# Reading an Antibody Interface Built Around a Helix Glutamate

One glutamate on a target helix stands out at this site. The heavy chain surrounds it with an aromatic ring, a backbone hydrogen bond and a polar side chain. The target is a PqqD family protein from Zetaproteobacteria, and the binder is an antibody Fv. Structures and outcomes alike are computed: each result is a predicted change in binding, not a laboratory measurement.

Target sequence: MSETFEIIVPEYPKRVDRLVCEELEEMGSYVYIHEDNGTTVTLNPTASAVFDMCDGEHRAEDMAGLIAETLGVEHAVALRDVNDVLAELSGFGFFQN

Starting design, heavy and light chains: VH: EVQLQQSGPELVKPGASVKVSCKASGYTFTDFIIYWVKQNHGESLEWIAYISAYNGKTFYNQKFQGKATVTLDKSSSTAFMHLNSLTSEDSAVYYCARIFNYPFFWGQGTLVTVSA VL: QAVVTQESALTTSPGETVTLTCRSSTGAKVSPPFMNWVQEKPDHLFSGLIGVAGFRVPGVPARFSGSLTGDKAVLTITGAQTEDEAIYFCALIYNGRLVFGGGTKLTVL

Numbers run sequentially along each chain, not by an antibody scheme. "Heavy" and "light" always mark binder residues; the others belong to the target.

That glutamate is Glu69. In the starting design, heavy Phe32, Ile33 and Asn101 all contact it. Light Phe34 lies against Ala49, Leu66, Ile67 and Thr70, while light Arg97 forms salt bridges with Asp55 and Glu57. Each round below edits the best design so far, called the reference.

## CDR-H3, CDR-L3 and the light-chain pocket

Round 1. The edits are heavy Asn101 to Ser and light Asn95 to Ser. Heavy Asn101 packs against Glu69 and hydrogen-bonds to its backbone; light Asn95 only grazes Arg15, Asp52, Asp55 and His58. Does the pair help?

Prediction: it is expected to help, and the pair becomes the reference. Heavy Ser101 keeps a hydrogen bond to Glu69. Light Ser95 gains hydrogen bonds with Asp52 through both its side chain and its backbone, although light Lys29 loses its salt bridge there. A small polar side chain probably suits this spot, but the two edits are not separated.

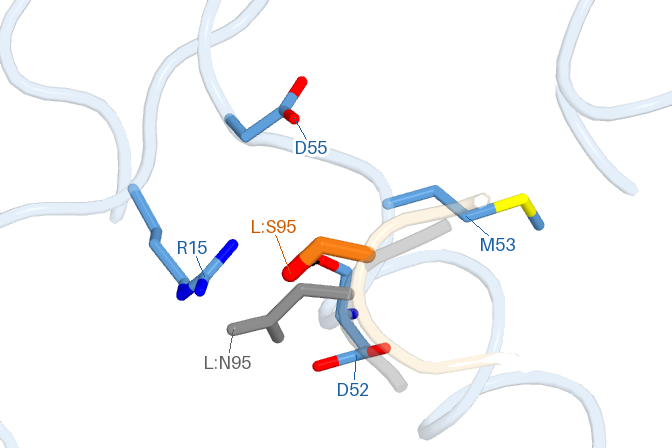
Light Asn95 to Ser beside target residues Arg15, Asp52, Met53 and Asp55, with the old side chain gray, the new one orange and the target blue. These views use one predicted model apiece and draw its polar contacts as dashes; the text follows the consensus of the predictions, so the two can differ.

Round 2. Heavy Tyr102 to Gln joins light Phe34 to Leu. Heavy Tyr102 has no steady target contact; light Phe34 packs on Ala49, Ile67 and Thr70. What follows?

Prediction: this is expected to hurt greatly, so the reference stays. The model gives no reliable placement for the variant, and new contacts cannot be read. Losing the aromatic ring at light 34 is a plausible cause, though the heavy edit came with it.

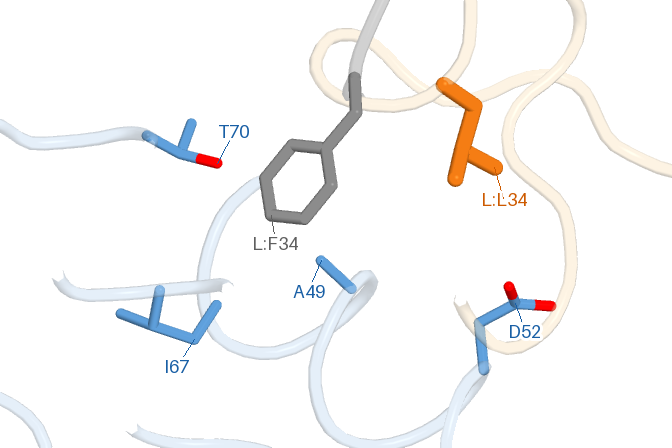
Light Phe34 to Leu near target residues Ala49, Asp52, Ile67 and Thr70.

Round 3. Four edits arrive together: heavy Asn55 to Gly, heavy Phe59 to Tyr, light Phe34 to Ile and light Gly96 to Asn. Heavy Asn55 brushes Glu61, and heavy Phe59 packs on His58. Light Phe34 sits as before, and light Gly96 skims Met53, His58 and Leu66. Is the set tolerated?

Prediction: a large loss is expected, and the reference is unchanged. The complex is again modelled without a dependable pose. Isoleucine is greasy but not aromatic, so the missing ring may matter here too; the other three edits could equally contribute.

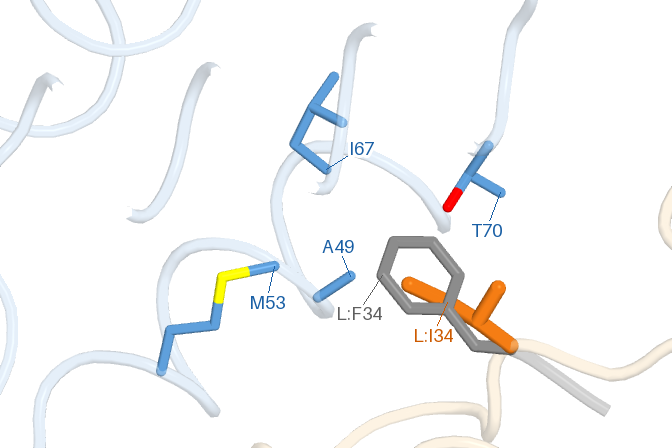
Light Phe34 to Ile near target residues Ala49, Met53, Ile67 and Thr70.

Round 4. Heavy Ser101 returns to Asn, light Lys29 changes to Gly and light Pro33 to Phe. Heavy Ser101 packs on and hydrogen-bonds to Glu69, light Lys29 lightly meets Leu19 and Val20, and light Pro33 touches nothing steadily. Better or worse?

Prediction: the trio is expected to hurt, plainly but not drastically, and is dropped. Heavy Asn101 regains its hydrogen bond to the Glu69 backbone, light Gly29 only skims Cys21 and Tyr32, and light Phe33 finds no steady partner. Light Phe34 also loses its packing on Ile67. Glycine removes a positive charge from an acidic neighborhood, which may contribute, but the contacts do not settle the cause.

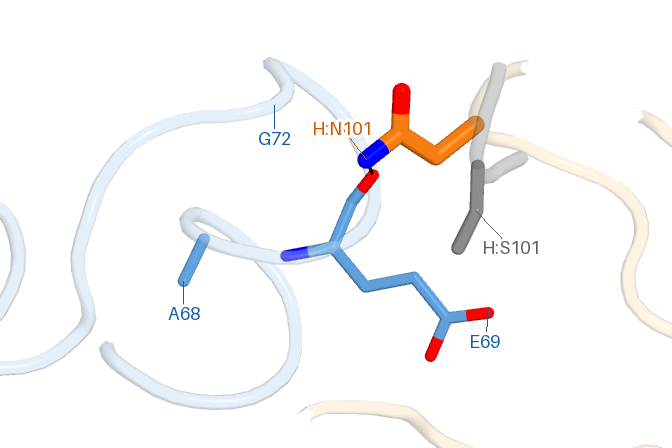
Heavy Ser101 to Asn near target residues Ala68, Glu69 and Gly72.

## Heavy Ile33 and the acidic loop

Round 5. Consider heavy Ile33 to Val, light Tyr94 to Phe and light Arg97 to Asn. Heavy Ile33 packs on Leu66 and Glu69 and gives a backbone hydrogen bond to Glu69. Light Tyr94 grazes Asp52, and light Arg97 holds its salt bridges with Asp55 and Glu57. Can the interface absorb this?

Prediction: it is expected to hurt badly; the reference stands. No trustworthy arrangement emerges. Asparagine carries no charge to pair with the two acids, a likely but unisolated reason.

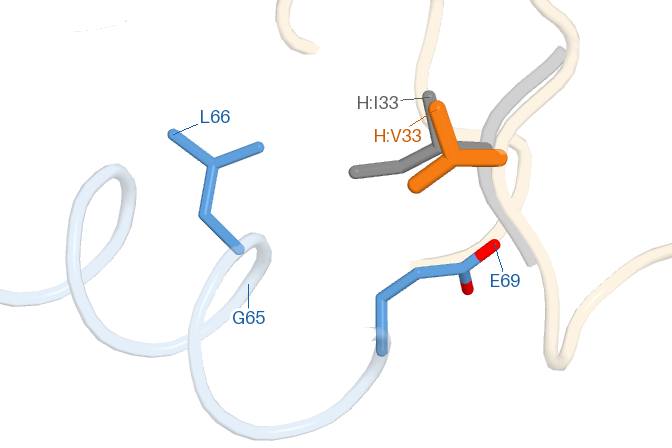
Heavy Ile33 to Val, laid onto the earlier design's pose, near target residues Gly65, Leu66 and Glu69.

Round 6. Heavy Phe100 to Leu is combined with light Tyr94 to Arg, Ser95 to Asn and Gly96 to Glu. Heavy Phe100 grazes Glu69 and Thr70; light Tyr94 grazes Asp52. Light Ser95 hydrogen-bonds with Asp52, and light Gly96 skims Met53, His58 and Leu66. What happens?

Prediction: binding is expected to suffer greatly, and nothing carries forward. The modelled pose is too uncertain to interpret. Light Glu96 adds negative charge near acidic target residues, which could repel, but four edits share the result.

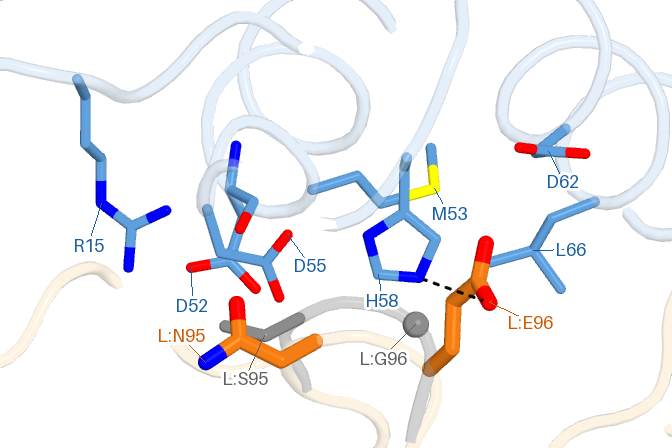
Light Ser95 to Asn and Gly96 to Glu near target residues Arg15, Asp52, Met53, Asp55, His58, Asp62 and Leu66.

Round 7. Heavy Phe32 to Leu pairs with light Arg97 to Trp. Heavy Phe32 packs on Glu69; light Arg97 bridges Asp55 and Glu57. Does bulk replace charge?

Prediction: the swap is expected to hurt greatly, leaving the reference in place. The new side chains have no confidently modelled position. Tryptophan is large but uncharged, so it cannot replace arginine's salt bridges; losing the ring at heavy 32 may add to the damage.

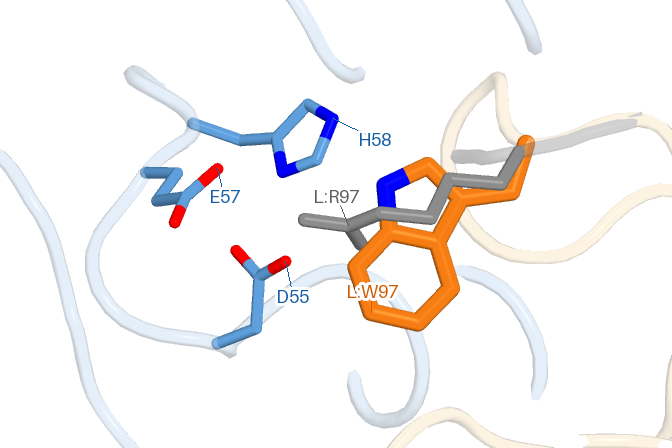
Light Arg97 to Trp, laid onto the earlier design's pose, near target residues Asp55, Glu57 and His58.

## CDR-H2 and the edge of CDR-H1

Round 8. The edits are heavy Tyr50 to Phe, heavy Lys57 to Arg and light Gly54 to Asn. Heavy Tyr50 brushes Leu66, heavy Lys57 packs on Asp62, and light Gly54 has no steady contact. Which way does this go?

Prediction: the trio is expected to help and becomes the reference. Heavy Arg57 forms a salt bridge with Asp62 and a hydrogen bond to the Glu57 backbone, despite the like charge of nearby Arg59. Heavy Phe50 and light Asn54 make no steady contact. Arginine's charge and added hydrogen-bonding capacity probably suit this spot, though no variant isolates it.

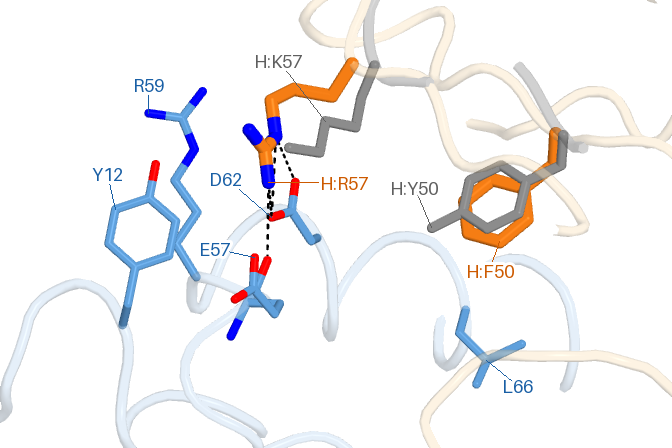
Heavy Lys57 to Arg and Tyr50 to Phe near target residues Tyr12, Glu57, Arg59, Asp62 and Leu66.

Round 9. Heavy Asp31 to Glu comes with light Pro58 to Gln. Heavy Asp31 packs on Glu74 and His75, with its charge close to that of Glu74; light Pro58 grazes Leu71. Is this a gentle change?

Prediction: it is expected to hurt greatly, so both edits are discarded. Heavy Glu31 now merely skims Glu69, and light Gln58 has no steady contact. Heavy Phe32 moves from Ala68 and Val73 to Glu69. Glutamate keeps the negative charge but is longer, which may disturb this edge; the contacts do not explain so large a loss.

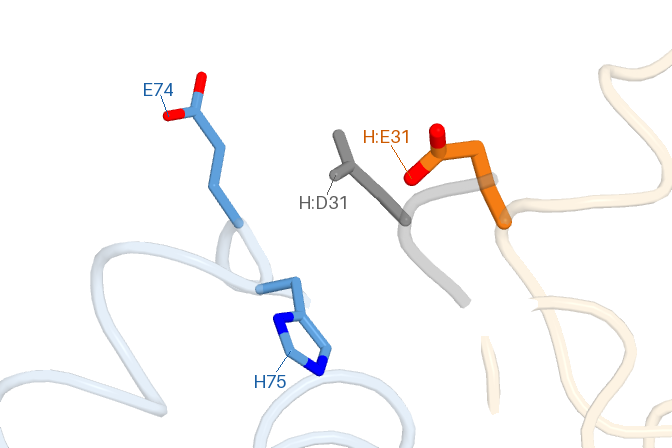
Heavy Asp31 to Glu near target residues Glu74 and His75.

## Between the helix and the strands

Round 10. Heavy Phe32 to Ser accompanies light Val52 to Tyr, Ile93 to Met and Gly96 to Leu. Heavy Phe32 packs on Ala68, Gly72 and Val73, and light Val52 on Thr70. Light Ile93 grazes Asp52; light Gly96 skims Asp52, Met53 and His58. Will the larger light-chain residues compensate?

Prediction: a severe loss is expected, and the reference remains. The model cannot place this variant securely. Serine is small and polar, a poor substitute for a packed ring, but the separate contributions are unknown.

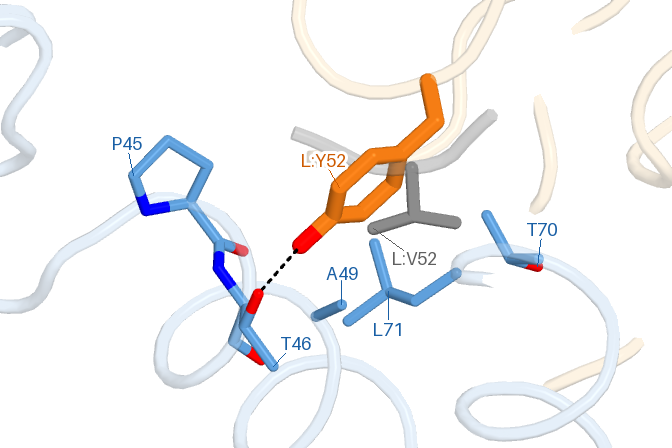
Light Val52 to Tyr near target residues Pro45, Thr46, Ala49, Thr70 and Leu71.

Round 11. Heavy Gly56 to Asp and Phe100 to Lys meet light Val30 to Ala and Pro32 to Leu. Heavy Gly56 has no steady contact, and heavy Phe100 packs on Thr70. Light Val30 grazes Arg15, Leu19, Cys21 and Tyr32; light Pro32 packs on Tyr30. How does the group fare?

Prediction: it is expected to hurt greatly and is set aside. No usable pose results. Replacing an aromatic ring with a charged chain at heavy 100 is one plausible cause among four edits.

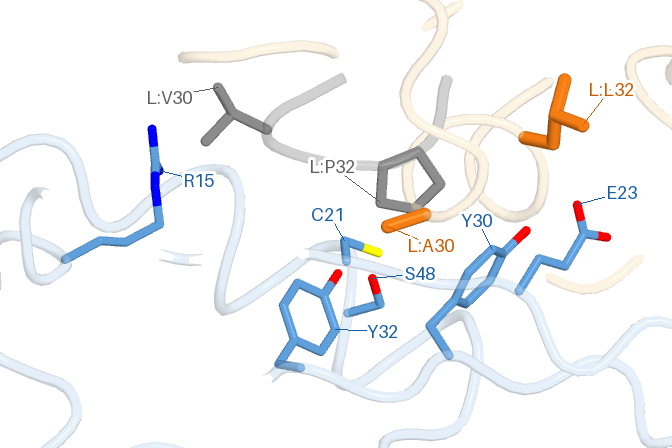
Light Val30 to Ala and Pro32 to Leu, laid onto the earlier design's pose, near target residues Arg15, Cys21, Glu23, Tyr30, Tyr32 and Ser48.

Round 12. Next are heavy Phe32 to Asp, heavy Phe100 to Asn and light Gly96 to Arg. Heavy Phe32 packs on Ala68, Gly72 and Val73, heavy Phe100 on Thr70, and light Gly96 skims Asp52, Met53 and His58. Can polar groups serve here?

Prediction: they are expected to hurt greatly; the reference holds. Contacts cannot be assigned with confidence. Two aromatic rings disappear, and heavy Asp32 puts negative charge near Glu69, so lost packing and repulsion are both plausible.

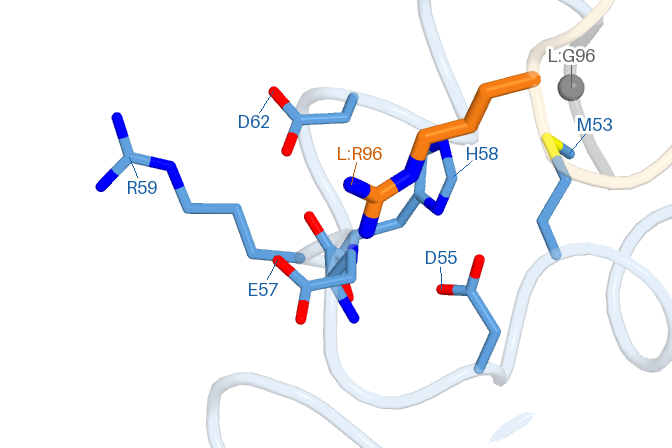
Light Gly96 to Arg, laid onto the earlier design's pose, near target residues Met53, Asp55, Glu57, His58, Arg59 and Asp62.

Round 13. Heavy Phe50 returns to Tyr, alongside heavy Gly56 to Asp, light Val30 to Ala and light Pro33 to Asn. Heavy Phe50, heavy Gly56 and light Pro33 lack steady contacts; light Val30 grazes Arg15, Leu19, Cys21 and Tyr32. What does the set do?

Prediction: it is expected to help greatly and becomes the reference. Heavy Tyr50 hydrogen-bonds to His58 and packs on Leu66. Light Ala30 packs on Leu19 and makes a backbone hydrogen bond to Arg15. Heavy Asp56 and light Asn33 still touch nothing steadily. Tyrosine's polar ring likely suits the His58 and Leu66 pair, but credit remains shared.

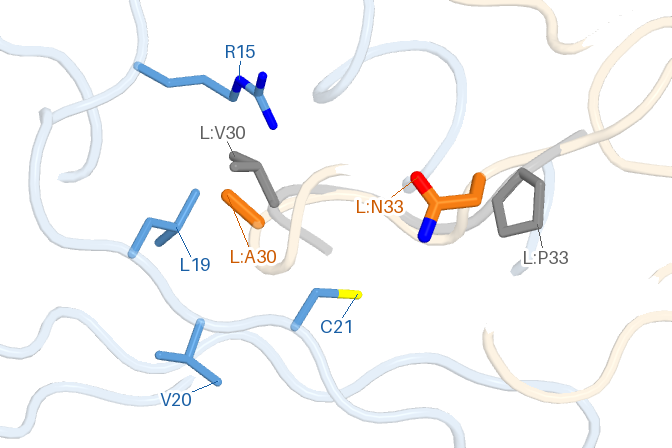
Light Val30 to Ala and Pro33 to Asn near target residues Arg15, Leu19, Val20 and Cys21.

## CDR-H3 and CDR-H1 over the helix

Round 14. Heavy Phe100 to Arg is tried with light Val57 to Ala. Heavy Phe100 packs on Glu69, and light Val57 grazes Thr70. Could a positive charge beside Glu69 pay off?

Prediction: no, the pair is expected to hurt greatly, and the reference stays. The variant has no well-defined modelled pose. Arginine offers charge but loses the aromatic ring, the more likely reason if this edit dominates.

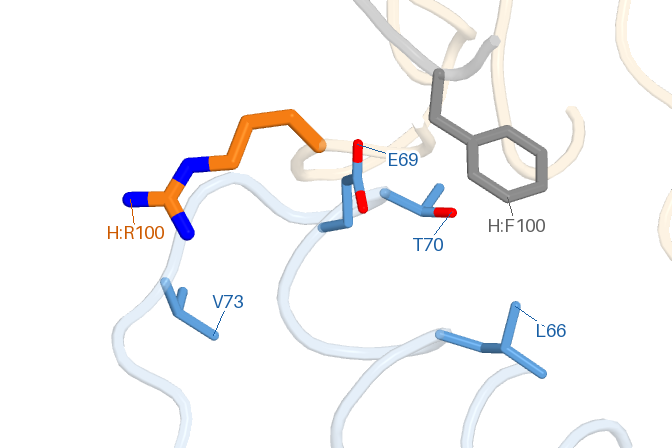
Heavy Phe100 to Arg, laid onto the earlier design's pose, near target residues Leu66, Glu69, Thr70 and Val73.

Round 15. The edits are heavy Ile33 to His, heavy Tyr54 to Lys, light Phe55 to Ile and light Tyr94 to Met. Heavy Ile33 packs on Gly65 and Leu66 and gives Glu69 a backbone hydrogen bond. Heavy Tyr54 packs on Gly65 and His75, light Phe55 on Leu71, and light Tyr94 on Asp52. Do the replacements hold?

Prediction: they are expected to hurt greatly and are rejected. The model offers no firm new contacts. Three aromatic side chains vanish and a greasy one turns polar, so weaker packing is likely, with no single culprit shown.

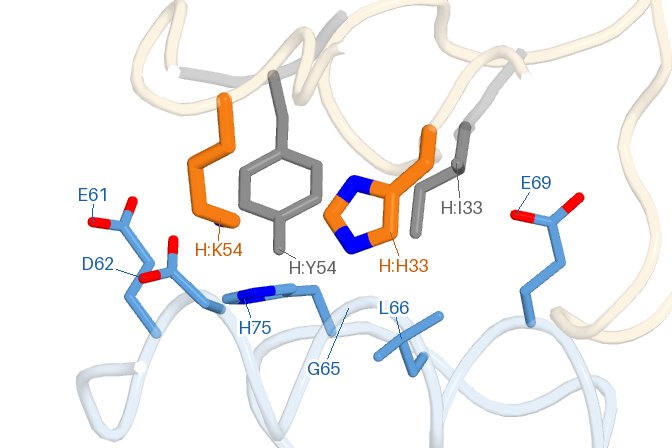
Heavy Ile33 to His and Tyr54 to Lys, laid onto the earlier design's pose, near target residues Glu61, Asp62, Gly65, Leu66, Glu69 and His75.

The best design overall is the one from round 13, predicted to bind far better than the start.

Final design, heavy and light chains: VH: EVQLQQSGPELVKPGASVKVSCKASGYTFTDFIIYWVKQNHGESLEWIAYISAYNDRTFYNQKFQGKATVTLDKSSSTAFMHLNSLTSEDSAVYYCARIFSYPFFWGQGTLVTVSA VL: QAVVTQESALTTSPGETVTLTCRSSTGAKASPNFMNWVQEKPDHLFSGLIGVANFRVPGVPARFSGSLTGDKAVLTITGAQTEDEAIYFCALIYSGRLVFGGGTKLTVL

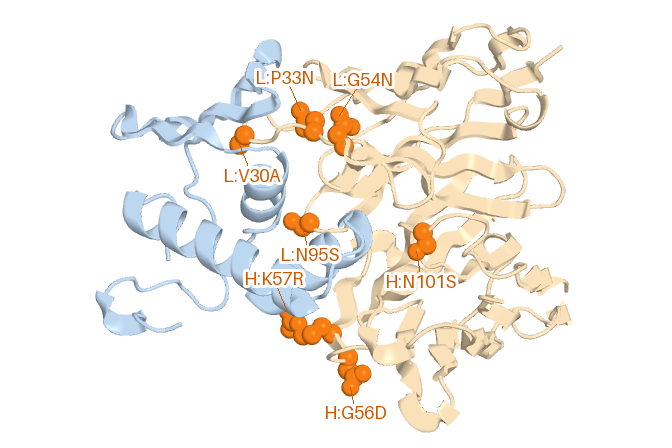
The whole final complex, with the target pale blue, the binder pale orange and the side chains that differ from the start shown as orange spheres.

## What this target wants from a binder

Over the helix, the predictions favor aromatic side chains at heavy 32 and 100. Every replacement tried at either position, whether greasy, polar or charged, falls in a round with a large predicted loss. Heavy Ile33 also looks worth keeping, for its packing and its backbone bond to Glu69. Light Phe34 fits the same pattern: neither leucine nor isoleucine appears in a successful round.

For the acidic loop, they favor positive charge: arginine at light 97 for Asp55 and Glu57, and arginine at heavy 57 for Asp62. Light 95 seems to suit serine, and light 96 is best left as glycine, since no larger residue tried there succeeds. Heavy Tyr50 is attractive for His58 and Leu66, although phenylalanine also appeared in a helpful round.

Light Ala30 and heavy Asp56 occur in both a failed round and the strongest one, so neither looks harmful in itself. Most edits traveled in groups, so these are leanings rather than isolated effects. The safest course is to avoid stripping rings from the helix face or positive charge from the acidic loop.